# Mutations in a minibinder designed against an IS200-like transposase domain

The target was a transposase IS200-like domain-containing protein from Planctomycetia.

Target sequence: MPQDVLATMVTTTSYGTWLPGDLRGYVEDKRILPHEPRLLQYSKQLLSRTPVFFDADEQSQLFEALIAAGDEFGYVVTDVSVDTWHLHWICAHGFDAVATMIGRLKNRMRQRLARGRIWTAGYCHRCLFTDAEIDIARAYILRHHGCRWVAGRCPPAKPGAEGRTR

Starting binder sequence: QKDKEKLLAKEFDIQEVMDNDMDEVFQKIKNGELKTVEEVSEFFKKVFKKFEKEVEELEKKYAK

Predicted structure:
């Protein structure tokens, strides 16, 4: 990394669903297609593929595999959400490239589930350069139904957590 | 700085709206409520139009 990245927030999605980068490419073109053939093609692909969705047991296995892989590779994974079709995590990955960290973690999760291909190709990420940026990304993860805590490592700051349980 | 933090928070707000909309689409496909390319495409038109509008507003503020 060319500057001091404190941590990176990563988004990855299950195969056959959706990854935000696809939408960004469409919007970055700034065209509203008259017939919207990109939307029709995506809709056709989505229906012709059997999307991968994770049940509750698989979500737990993905979470455990992510934490174990973080420990294996020396990454500090602090904030995680795991839902039926997408995951977010925040991790400090030292001098390793973002793509290397993501590839390693995705592969360990795939191996744990043993379902063949489970991920959309690619990823979305956001480098975080200050504690304030980390807190903002953490607040986003905390709003997910699939938000998980990493006990004993680095509990996330939760401005609304007290309101939820009390 | 504060401007960068506000931009980041707004980007996550937009992403949250998109995540919720996509979750709804996937639930409807899973439940069989959406079965045809036309039905799915109509939902995507609404979702992507909303997303496009939000991205354009961000670009106006930070295209300097």
């Amino acid at each position: 990394m060319p500057q001091d990245v404190l941590a990176t927030m990563v988004t990855t999605t299950s195969y056959g669903t959706w990854l935000p980068g696809d939408l960004r490419g469409y919007v970055e073109d700034k065209r509203i297609l008259p017939h919207e053939p990109r939307l029709l093609q995506y809709s056709k692909q989505l229906l012709s593929r059997t999307p991968v969705f994770f049940d509750a047991d698989e979500q737990s296995q993905l979470f455990e595999a992510l934490i174990a892989a973080g420990d294996e590779f020396g990454y500090v994974v602090t904030d995680v959400s795991v839902d039926t079709w997408h995951l977010h995590w925040i991790c400090a990955h030292g001098f390793d490239a973002v793509a290397t960290m993501i590839g390693r973690l995705k592969n360990r999760m795939r191996q744990r589930l043993a379902r063949g291909r489970i991920w959309t190709a690619g990823y979305c990420h956001r480098c975080l350069f200050t504690d304030a940026e980390i807190d903002i990304a953490r607040a986003y993860i905390l709003r997910h139904h699939g938000c998980r805590w990493v006990a004993g490592r680095c509990p996330p700051a939760k401005p609304g957590a007290e309101g939820r349980t009390r | 700085q504060k401007d960068k933090e506000k931009l980041l928070a707004k980007e996550f707000d937009i992403q949250e709206v998109m995540d919720n909309d996509m979750d709804e689409v996937f639930q409807k496909i899973k439940n069989g409520e959406l079965k045809t390319v036309e039905e799915v495409s109509e939902f995507f038109k609404k979702v992507f139009k909303k997303f496009e509008k939000e991205v354009e507003e961000l670009e106006k503020k930070y295209a300097k």

All structures and binding effects reported here were predicted, not measured.

## 1. p.Leu8Met/p.Phe26Tyr

In binder helix 1, Leu8 lay against target Arg126, Glu133 and Ile136, and Phe26 against target Thr17, Leu46, Phe53 and Trp85. With these mutations, predicted affinity held steady. Both replacements kept those contacts, Met8 added target Leu128, and Tyr26 hydrogen-bonded to the target's Trp18 backbone. Similar side chains probably filled the sites equally well.

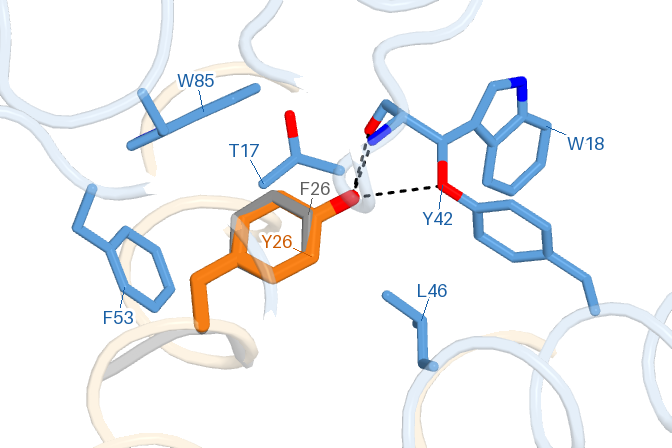
p.Phe26Tyr near target Trp18, Phe53 and Trp85, with the old side chain gray, the new one orange and target residues blue. Each close-up shows one of several predicted models, with close polar atoms joined by dashes; the text goes by what most predictions agree on, which may be fewer bonds.

## 2. p.Leu8Arg/p.Gln15Trp

Alongside binder Leu8, this mutant changed Gln15, which rested on target Tyr140 from helix 1. It looked like a step backward in the predictions. Arg8 formed a salt bridge with target Glu133 but approached the like-charged Arg126, while Trp15 contacted target Arg24 and Tyr140. Repulsion or the bulky indole may have outweighed the gains.

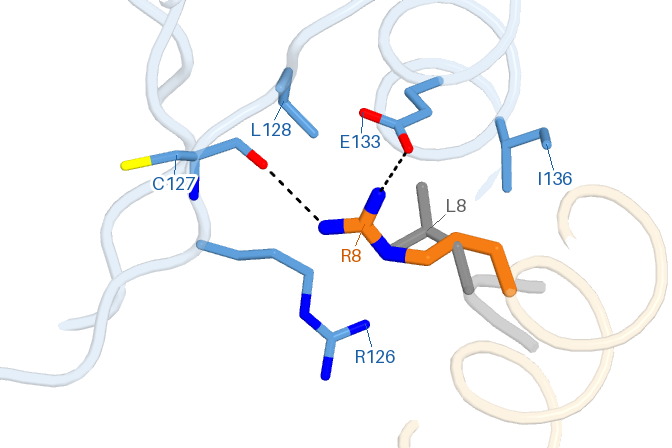
p.Leu8Arg near target Arg126, Glu133 and Ile136.

## 3. p.Glu16Asp/p.Glu52Leu

Binder Glu16 (helix 1) lay on target Tyr140 and formed a salt bridge with Arg143, and binder Glu52 (helix 2) touched target Ile32. Benchmarked against the running best, the mutant ranked about equally for predicted binding. Leu52 moved to target Tyr26. Asp16 kept the salt bridge, suggesting that a shorter acid sufficed.

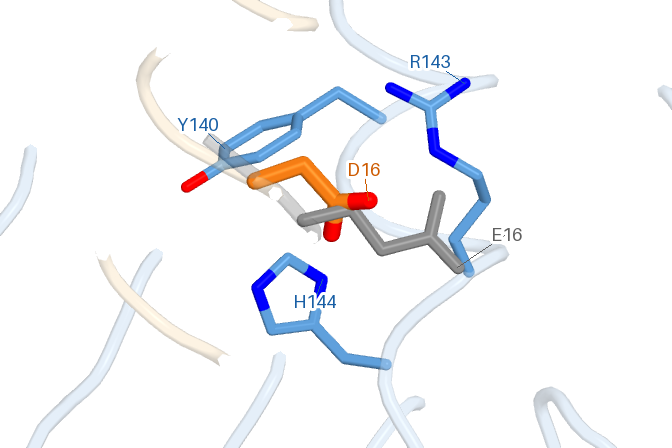
p.Glu16Asp near target Tyr140, Arg143 and His144.

## 4. p.Leu8Glu/p.Phe12Thr

Binder Phe12, one turn from Leu8, packed against target Met9, Ile136, Ala137 and Tyr140. With both replaced, predicted affinity fell sharply, and no reliable complex emerged. Polar side chains probably suited the largely nonpolar patch around target Ile136 poorly.

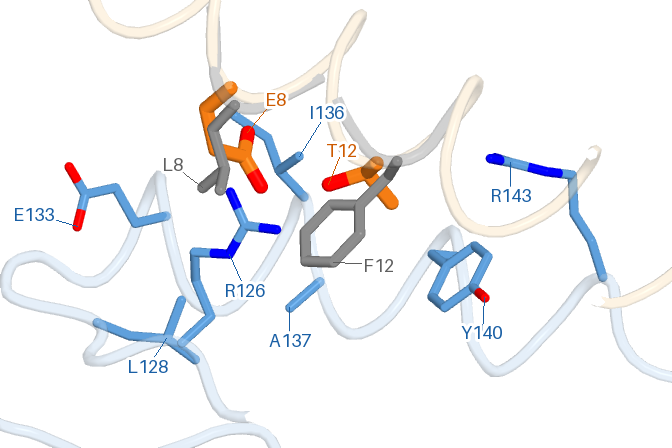
p.Leu8Glu/p.Phe12Thr laid onto the earlier design's pose, near target Arg126, Ile136 and Tyr140.

## 5. p.Val40Tyr/p.Ser41Thr

In binder helix 2, Val40 contacted target Ser43 and Leu47, and Ser41 made a backbone hydrogen bond to target Ser43. The mutant looked like a wash in the predictions. Thr41 bonded further to Ser43. Tyr40 reached target Leu46 while binder Phe26 lost it, so contacts may simply have been traded.

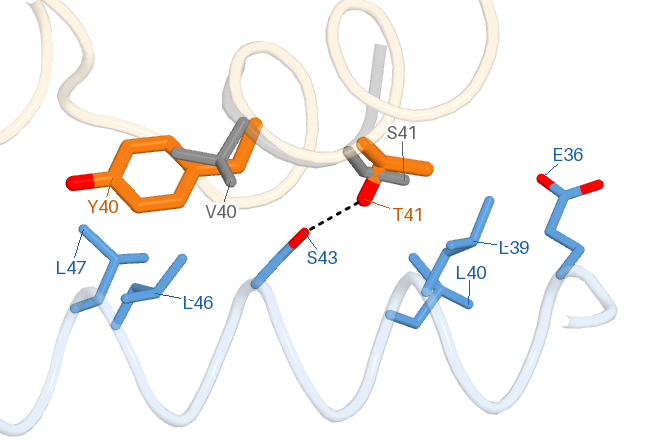
p.Val40Tyr/p.Ser41Thr near target Ser43, Leu46 and Leu47.

## 6. p.Leu8Ala/p.Phe51Val

This mutant shortened binder Leu8, which covered target Ile136, and Phe51 in helix 2, which only grazed target Arg24. It ranked far below the running best for predicted binding and could not be placed confidently. Lost hydrophobic bulk was a plausible cause, at either position.

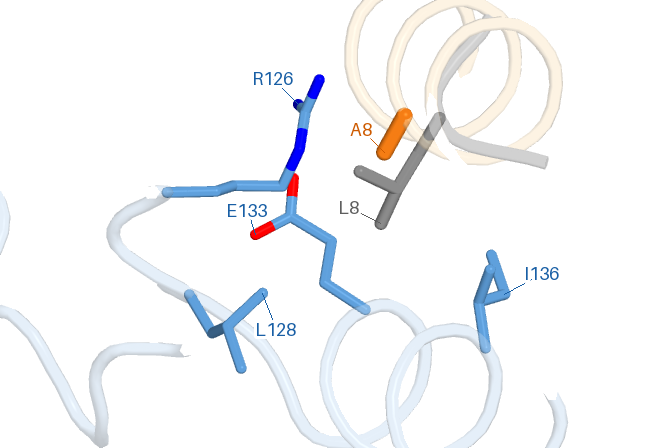
p.Leu8Ala near target Arg126, Leu128, Glu133 and Ile136.

## 7. p.Phe26Tyr/p.Glu52Arg

These mutations altered binder Phe26, beside target Phe53 and Trp85, and binder Glu52, beside target Ile32. Computed affinity stayed about level. Tyr26 hydrogen-bonded to target Tyr42 and the Thr17 backbone, while Arg52 found no stable partner. Together with mutant 3, this suggested that position 52 was tolerant.

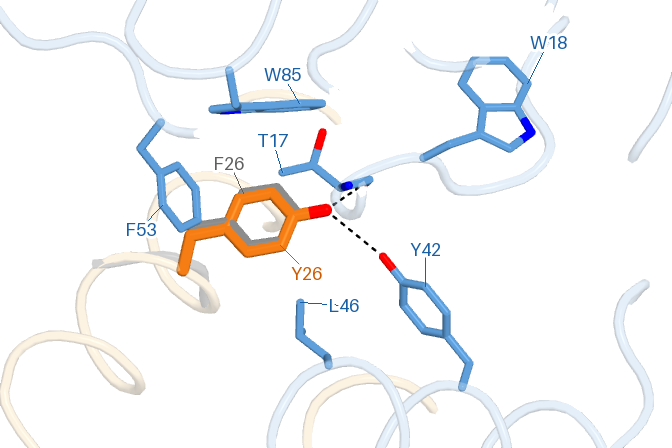
p.Phe26Tyr near target Thr17, Tyr42 and Trp85.

## 8. p.Leu8Phe/p.Phe26Met

Binder Leu8, on target Ile136, became aromatic, while binder Phe26, on target Phe53 and Trp85, lost its ring. The predictions showed little difference. Both new residues retained the old contacts, and Phe8 added target Leu128. Either site apparently accepted another large nonpolar side chain.

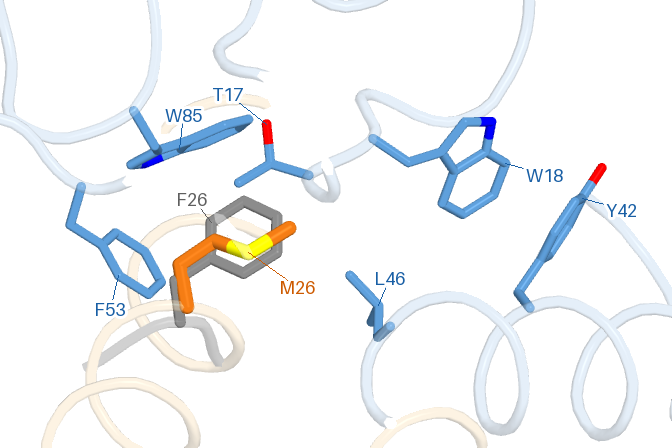
p.Phe26Met near target Thr17, Leu46, Phe53 and Trp85.

## 9. p.Leu8Val/p.Asp13Pro

Binder Leu8 was changed together with Asp13, which formed a salt bridge from helix 1 to target Arg143. Against the running best, predicted binding ranked far lower, with no dependable binding pose. Proline removed the charge and probably disrupted the helix, and valine may have been too short.

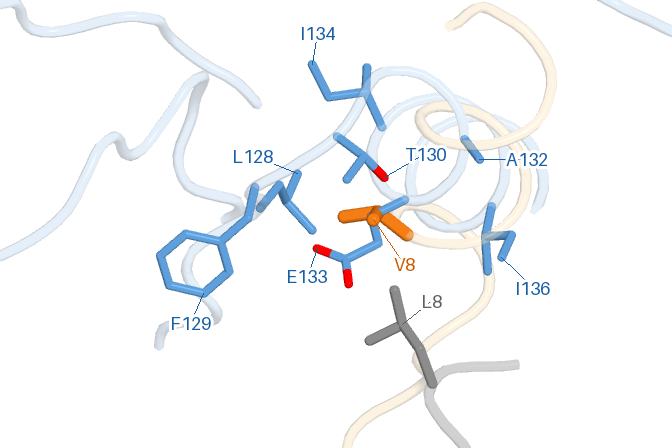
p.Leu8Val laid onto the earlier design's pose, near target Leu128, Glu133 and Ile136.

## 10. p.Glu5Asp/p.Leu8Met

Binder Glu5, early in helix 1, lay on target Ala132 and shared Ile136 with binder Leu8. With these mutations, predicted affinity dropped steeply and the pose became uncertain. Because mutant 1 had tolerated Met8, suspicion fell on Asp5, which is shorter and less helix-favoring than glutamate, but it was not tested alone.

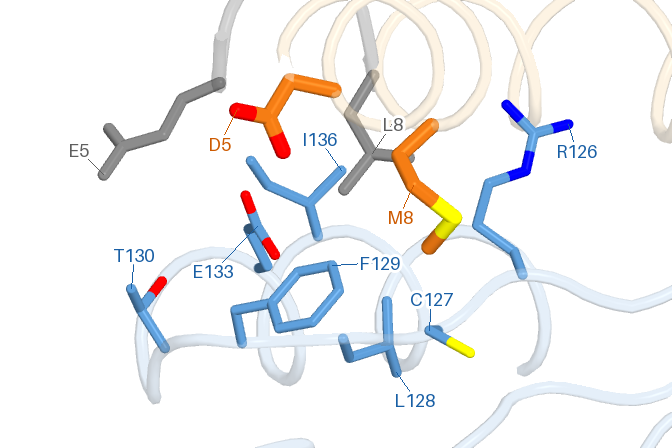
p.Glu5Asp/p.Leu8Met laid onto the earlier design's pose, near target Arg126, Glu133 and Ile136.

## 11. p.Glu5Gln/p.Gln15Ile

Binder Glu5 contacted target Ala132 and Ile136, and binder Gln15 contacted target Tyr140. The mutant looked like a setback for predicted binding. Gln5 kept its contacts, whereas Ile15 only brushed target Arg24 and Tyr140. As with Trp15, losing glutamine's flexible polar side chain may have mattered, as may the charge lost at position 5.

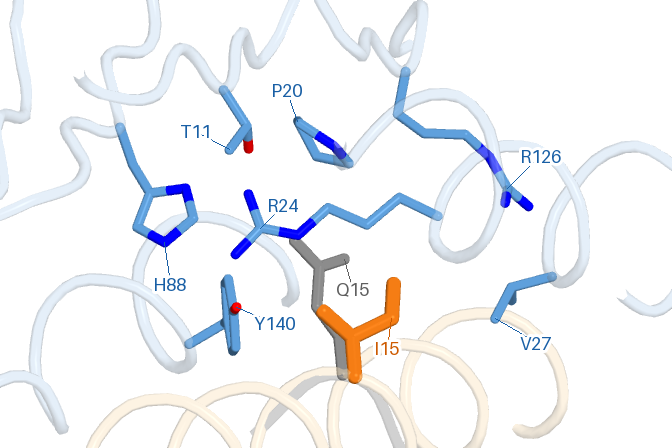
p.Gln15Ile near target Pro20, Arg24 and Tyr140.

## 12. p.Asp19Tyr/p.Lys45Asn

Binder Asp19 (helix 1) hydrogen-bonded to target Tyr140, and binder Lys45 (helix 2) lay against target Glu36. The mutant ranked alongside the running best for predicted binding. Tyr19 spread over target Thr11, Pro20, Trp85, His86 and His88, and Asn45 touched target Leu39. The added packing may have been offset by the lost hydrogen bond or the change at 45.

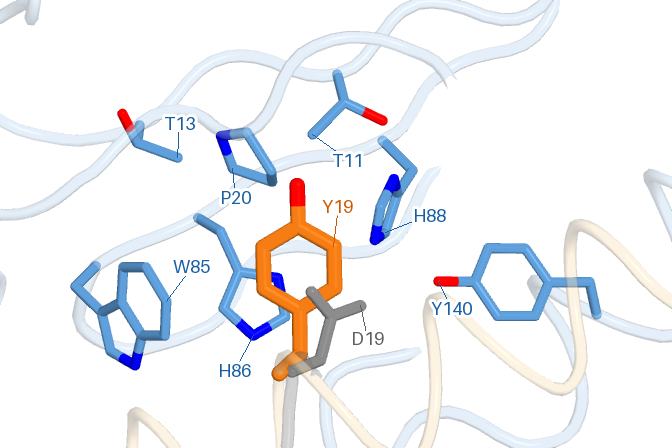
p.Asp19Tyr near target Pro20, Trp85, His86 and His88.

## 13. p.Ala9Lys/p.Asp13Asn

In binder helix 1, Ala9 skimmed target Ile136 and Asp13 paired with target Arg143. Once both were mutated, predicted affinity fell greatly and no convincing complex was modelled. As in mutant 9, the acid facing Arg143 was gone, although Lys9 might also have crowded the interface.

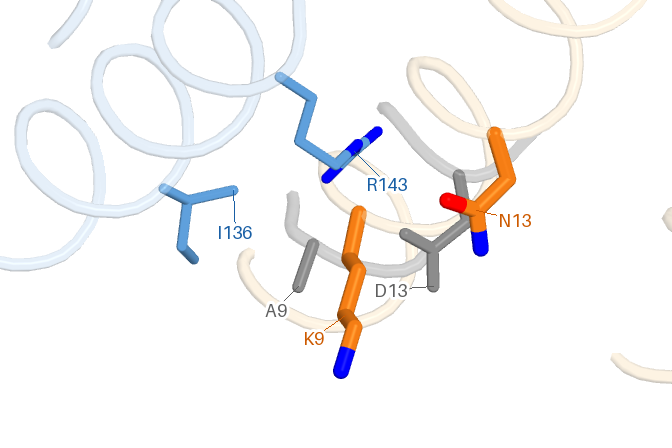
p.Ala9Lys/p.Asp13Asn near target Ile136 and Arg143.

## 14. p.Phe12Lys/p.Phe26Leu

Binder Phe12 covered target Met9, Ile136, Ala137 and Tyr140, while binder Phe26 met target Phe53 and Trp85. The mutant looked like a large step backward in the predictions and lacked a trustworthy pose. Since position 26 had tolerated methionine, placing a charge on the nonpolar patch at 12 was the likelier cause.

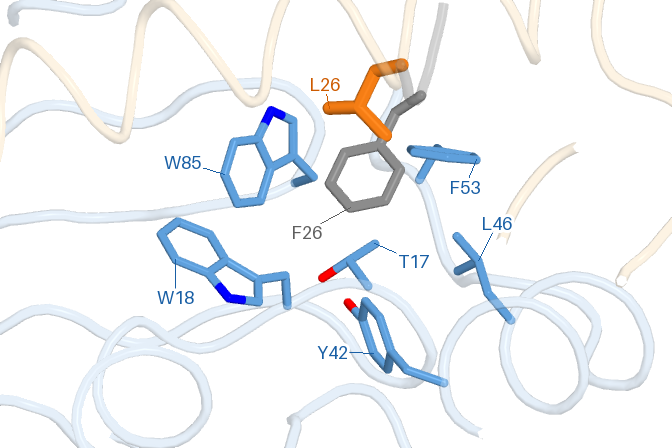
p.Phe26Leu laid onto the earlier design's pose, near target Leu46, Phe53 and Trp85.

## 15. p.Ser41Ile/p.Lys45Tyr

In binder helix 2, Ser41 made its backbone hydrogen bond to target Ser43, and Lys45 touched target Glu36. Benchmarked against the running best, the mutant ranked higher for predicted binding, and both mutations were carried forward. Ile41 packed against target Leu40, and Tyr45 lightly touched target Leu33 and Pro34. Binder Met22 also shifted from target Trp18 to Leu19 and Leu23. Better hydrophobic matching probably helped, though neither mutation was isolated.

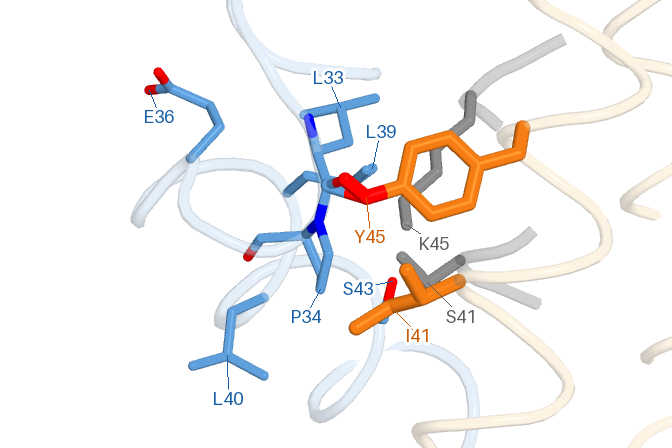
p.Ser41Ile/p.Lys45Tyr near target Leu33, Pro34 and Leu40.

## 16. p.Asp19Phe/p.Phe26Tyr

In the new running best, binder Asp19 touched target Trp85 and His86 and hydrogen-bonded to Tyr140, while binder Phe26 kept its original contacts. With these mutations, predicted affinity rose, and both were retained.

Phe19 packed against target Thr11, Thr13, Pro20, Trp85, His86 and His88, and binder Gln15 took over the hydrogen bond to Tyr140. Tyr26 bonded to target Tyr42 and the Trp18 backbone. Mutants containing Tyr26 or a ring at 19 had earlier shown no clear gain, so the benefit may have depended on the pairing, on phenylalanine specifically, or on the altered helix 2.

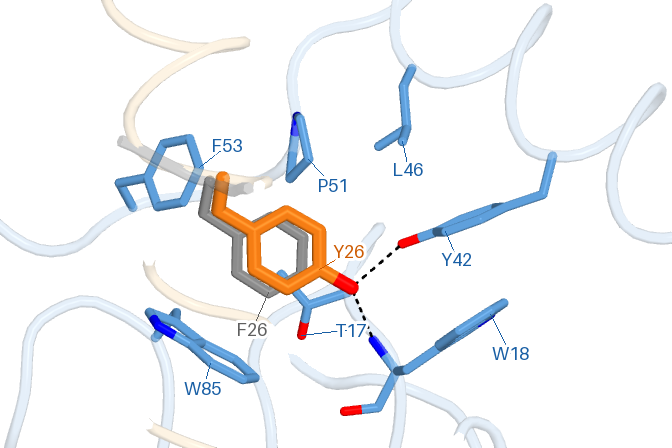
p.Phe26Tyr near target Trp18, Tyr42, Phe53 and Trp85.

## 17. p.Met18Gln/p.Phe51His

Binder Met18 (helix 1) now contacted target Pro20, Leu23 and Arg24, and binder Phe51 (helix 2) contacted target Leu23 and Val27. The mutant looked like a major setback in the predictions, with no well-defined pose. Both replacements were more polar, probably weakening the hydrophobic cover over Leu23.

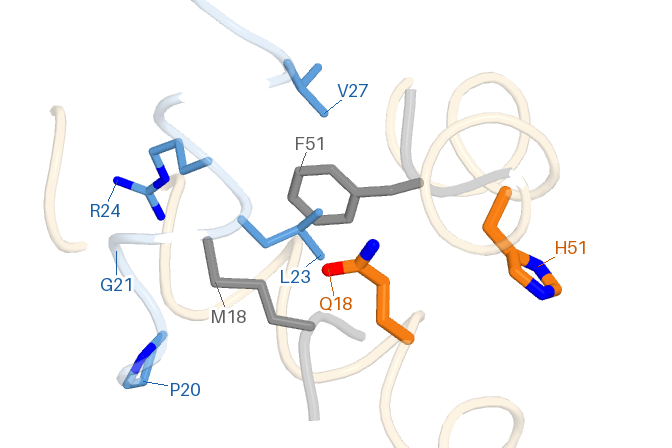
p.Met18Gln/p.Phe51His laid onto the earlier design's pose, near target Pro20, Leu23 and Val27.

## 18. p.Met18Phe/p.Tyr26Phe

This mutant enlarged binder Met18, beside target Pro20 and Leu23, and removed the hydroxyl from binder Tyr26, which bonded to target Trp18 and Tyr42. It ranked below the running best for predicted binding. Phe26 kept its packing without the hydrogen bonds. Phe18 contacted target Trp18 and Leu23, which binder Met22 lost, suggesting that the rigid ring displaced its neighbor. Either mutation could have contributed.

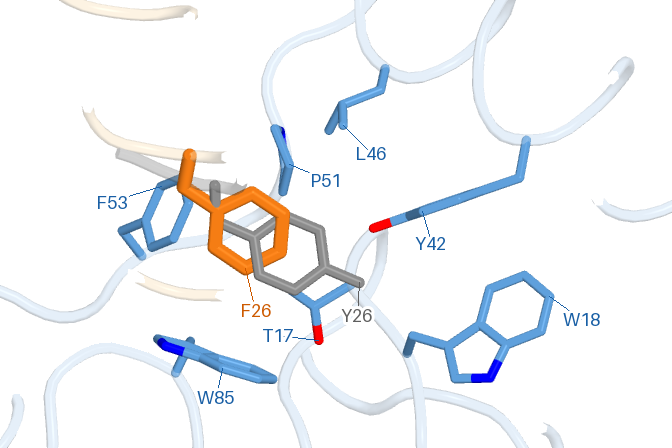
p.Tyr26Phe near target Trp18, Tyr42, Phe53 and Trp85.

## 19. p.Phe12Leu/p.Asp23Glu

In binder helix 1, Phe12 filled the patch formed by target Met9, Ile136, Ala137 and Tyr140, and Asp23 hydrogen-bonded to target Trp85. With these mutations, predicted affinity declined. Glu23 kept the bond, whereas Leu12 lost target Ala137 and picked up Arg126. Binder Gln15 and Met18 also slipped off target Pro20. Leucine probably filled the patch less well than the ring.

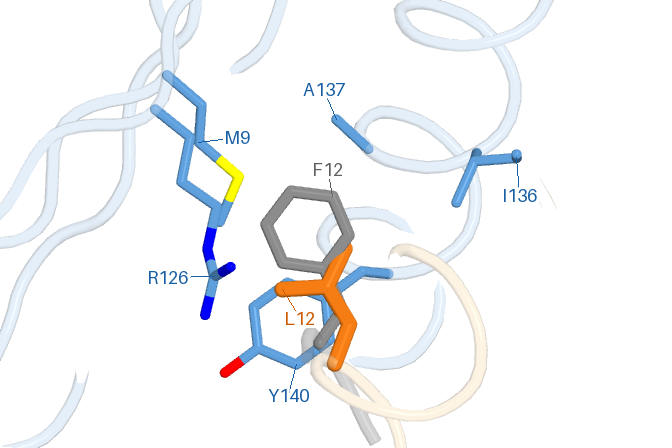
p.Phe12Leu near target Met9, Ile136, Ala137 and Tyr140.

## Final design and target preferences

The best design overall was mutant 16, carrying p.Asp19Phe/p.Phe26Tyr/p.Ser41Ile/p.Lys45Tyr. Its predicted binding ranked far above the starting design's, and its interface was modelled with confidence.

Final binder sequence: QKDKEKLLAKEFDIQEVMFNDMDEVYQKIKNGELKTVEEVIEFFYKVFKKFEKEVEELEKKYAK

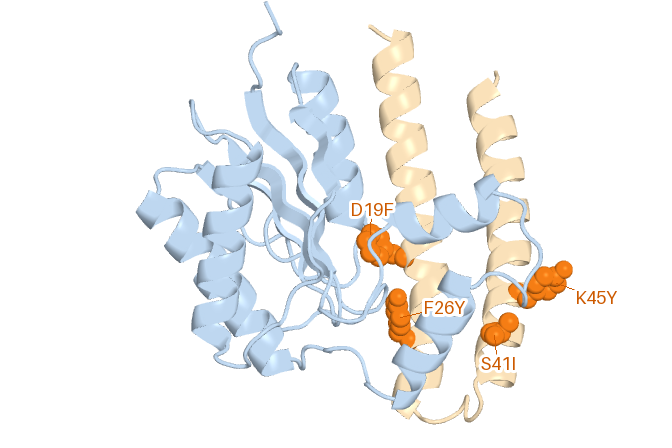
The final complex, with the target pale blue, the binder pale orange and side chains differing from the start as orange spheres.

Because mutations were tested in pairs, preferences at single positions remained inferences. Around target Ile136, the predictions favored a large nonpolar residue at binder position 8 (Leu, Met or Phe) and Phe at 12. They favored keeping binder Glu5, Gln15 beside target Tyr140, and acids at 13 and 16 facing target Arg143.

In the center, they favored binder Phe19 against target Pro20, Trp85 and His88, together with Tyr26, whose hydroxyl reached target Trp18 and Tyr42. Binder Met18 and Phe51 suited target Leu23, and Ile41 with Tyr45 suited the surface around target Leu40 and Leu33. Binder positions 40 and 52 appeared more permissive.

The predictions disfavored mutants with small or charged residues at binder position 8, smaller or polar residues at 12, more polar residues at 18 and 51, hydrophobic replacements at 15, or loss of Asp13, whether to asparagine or to helix-breaking proline.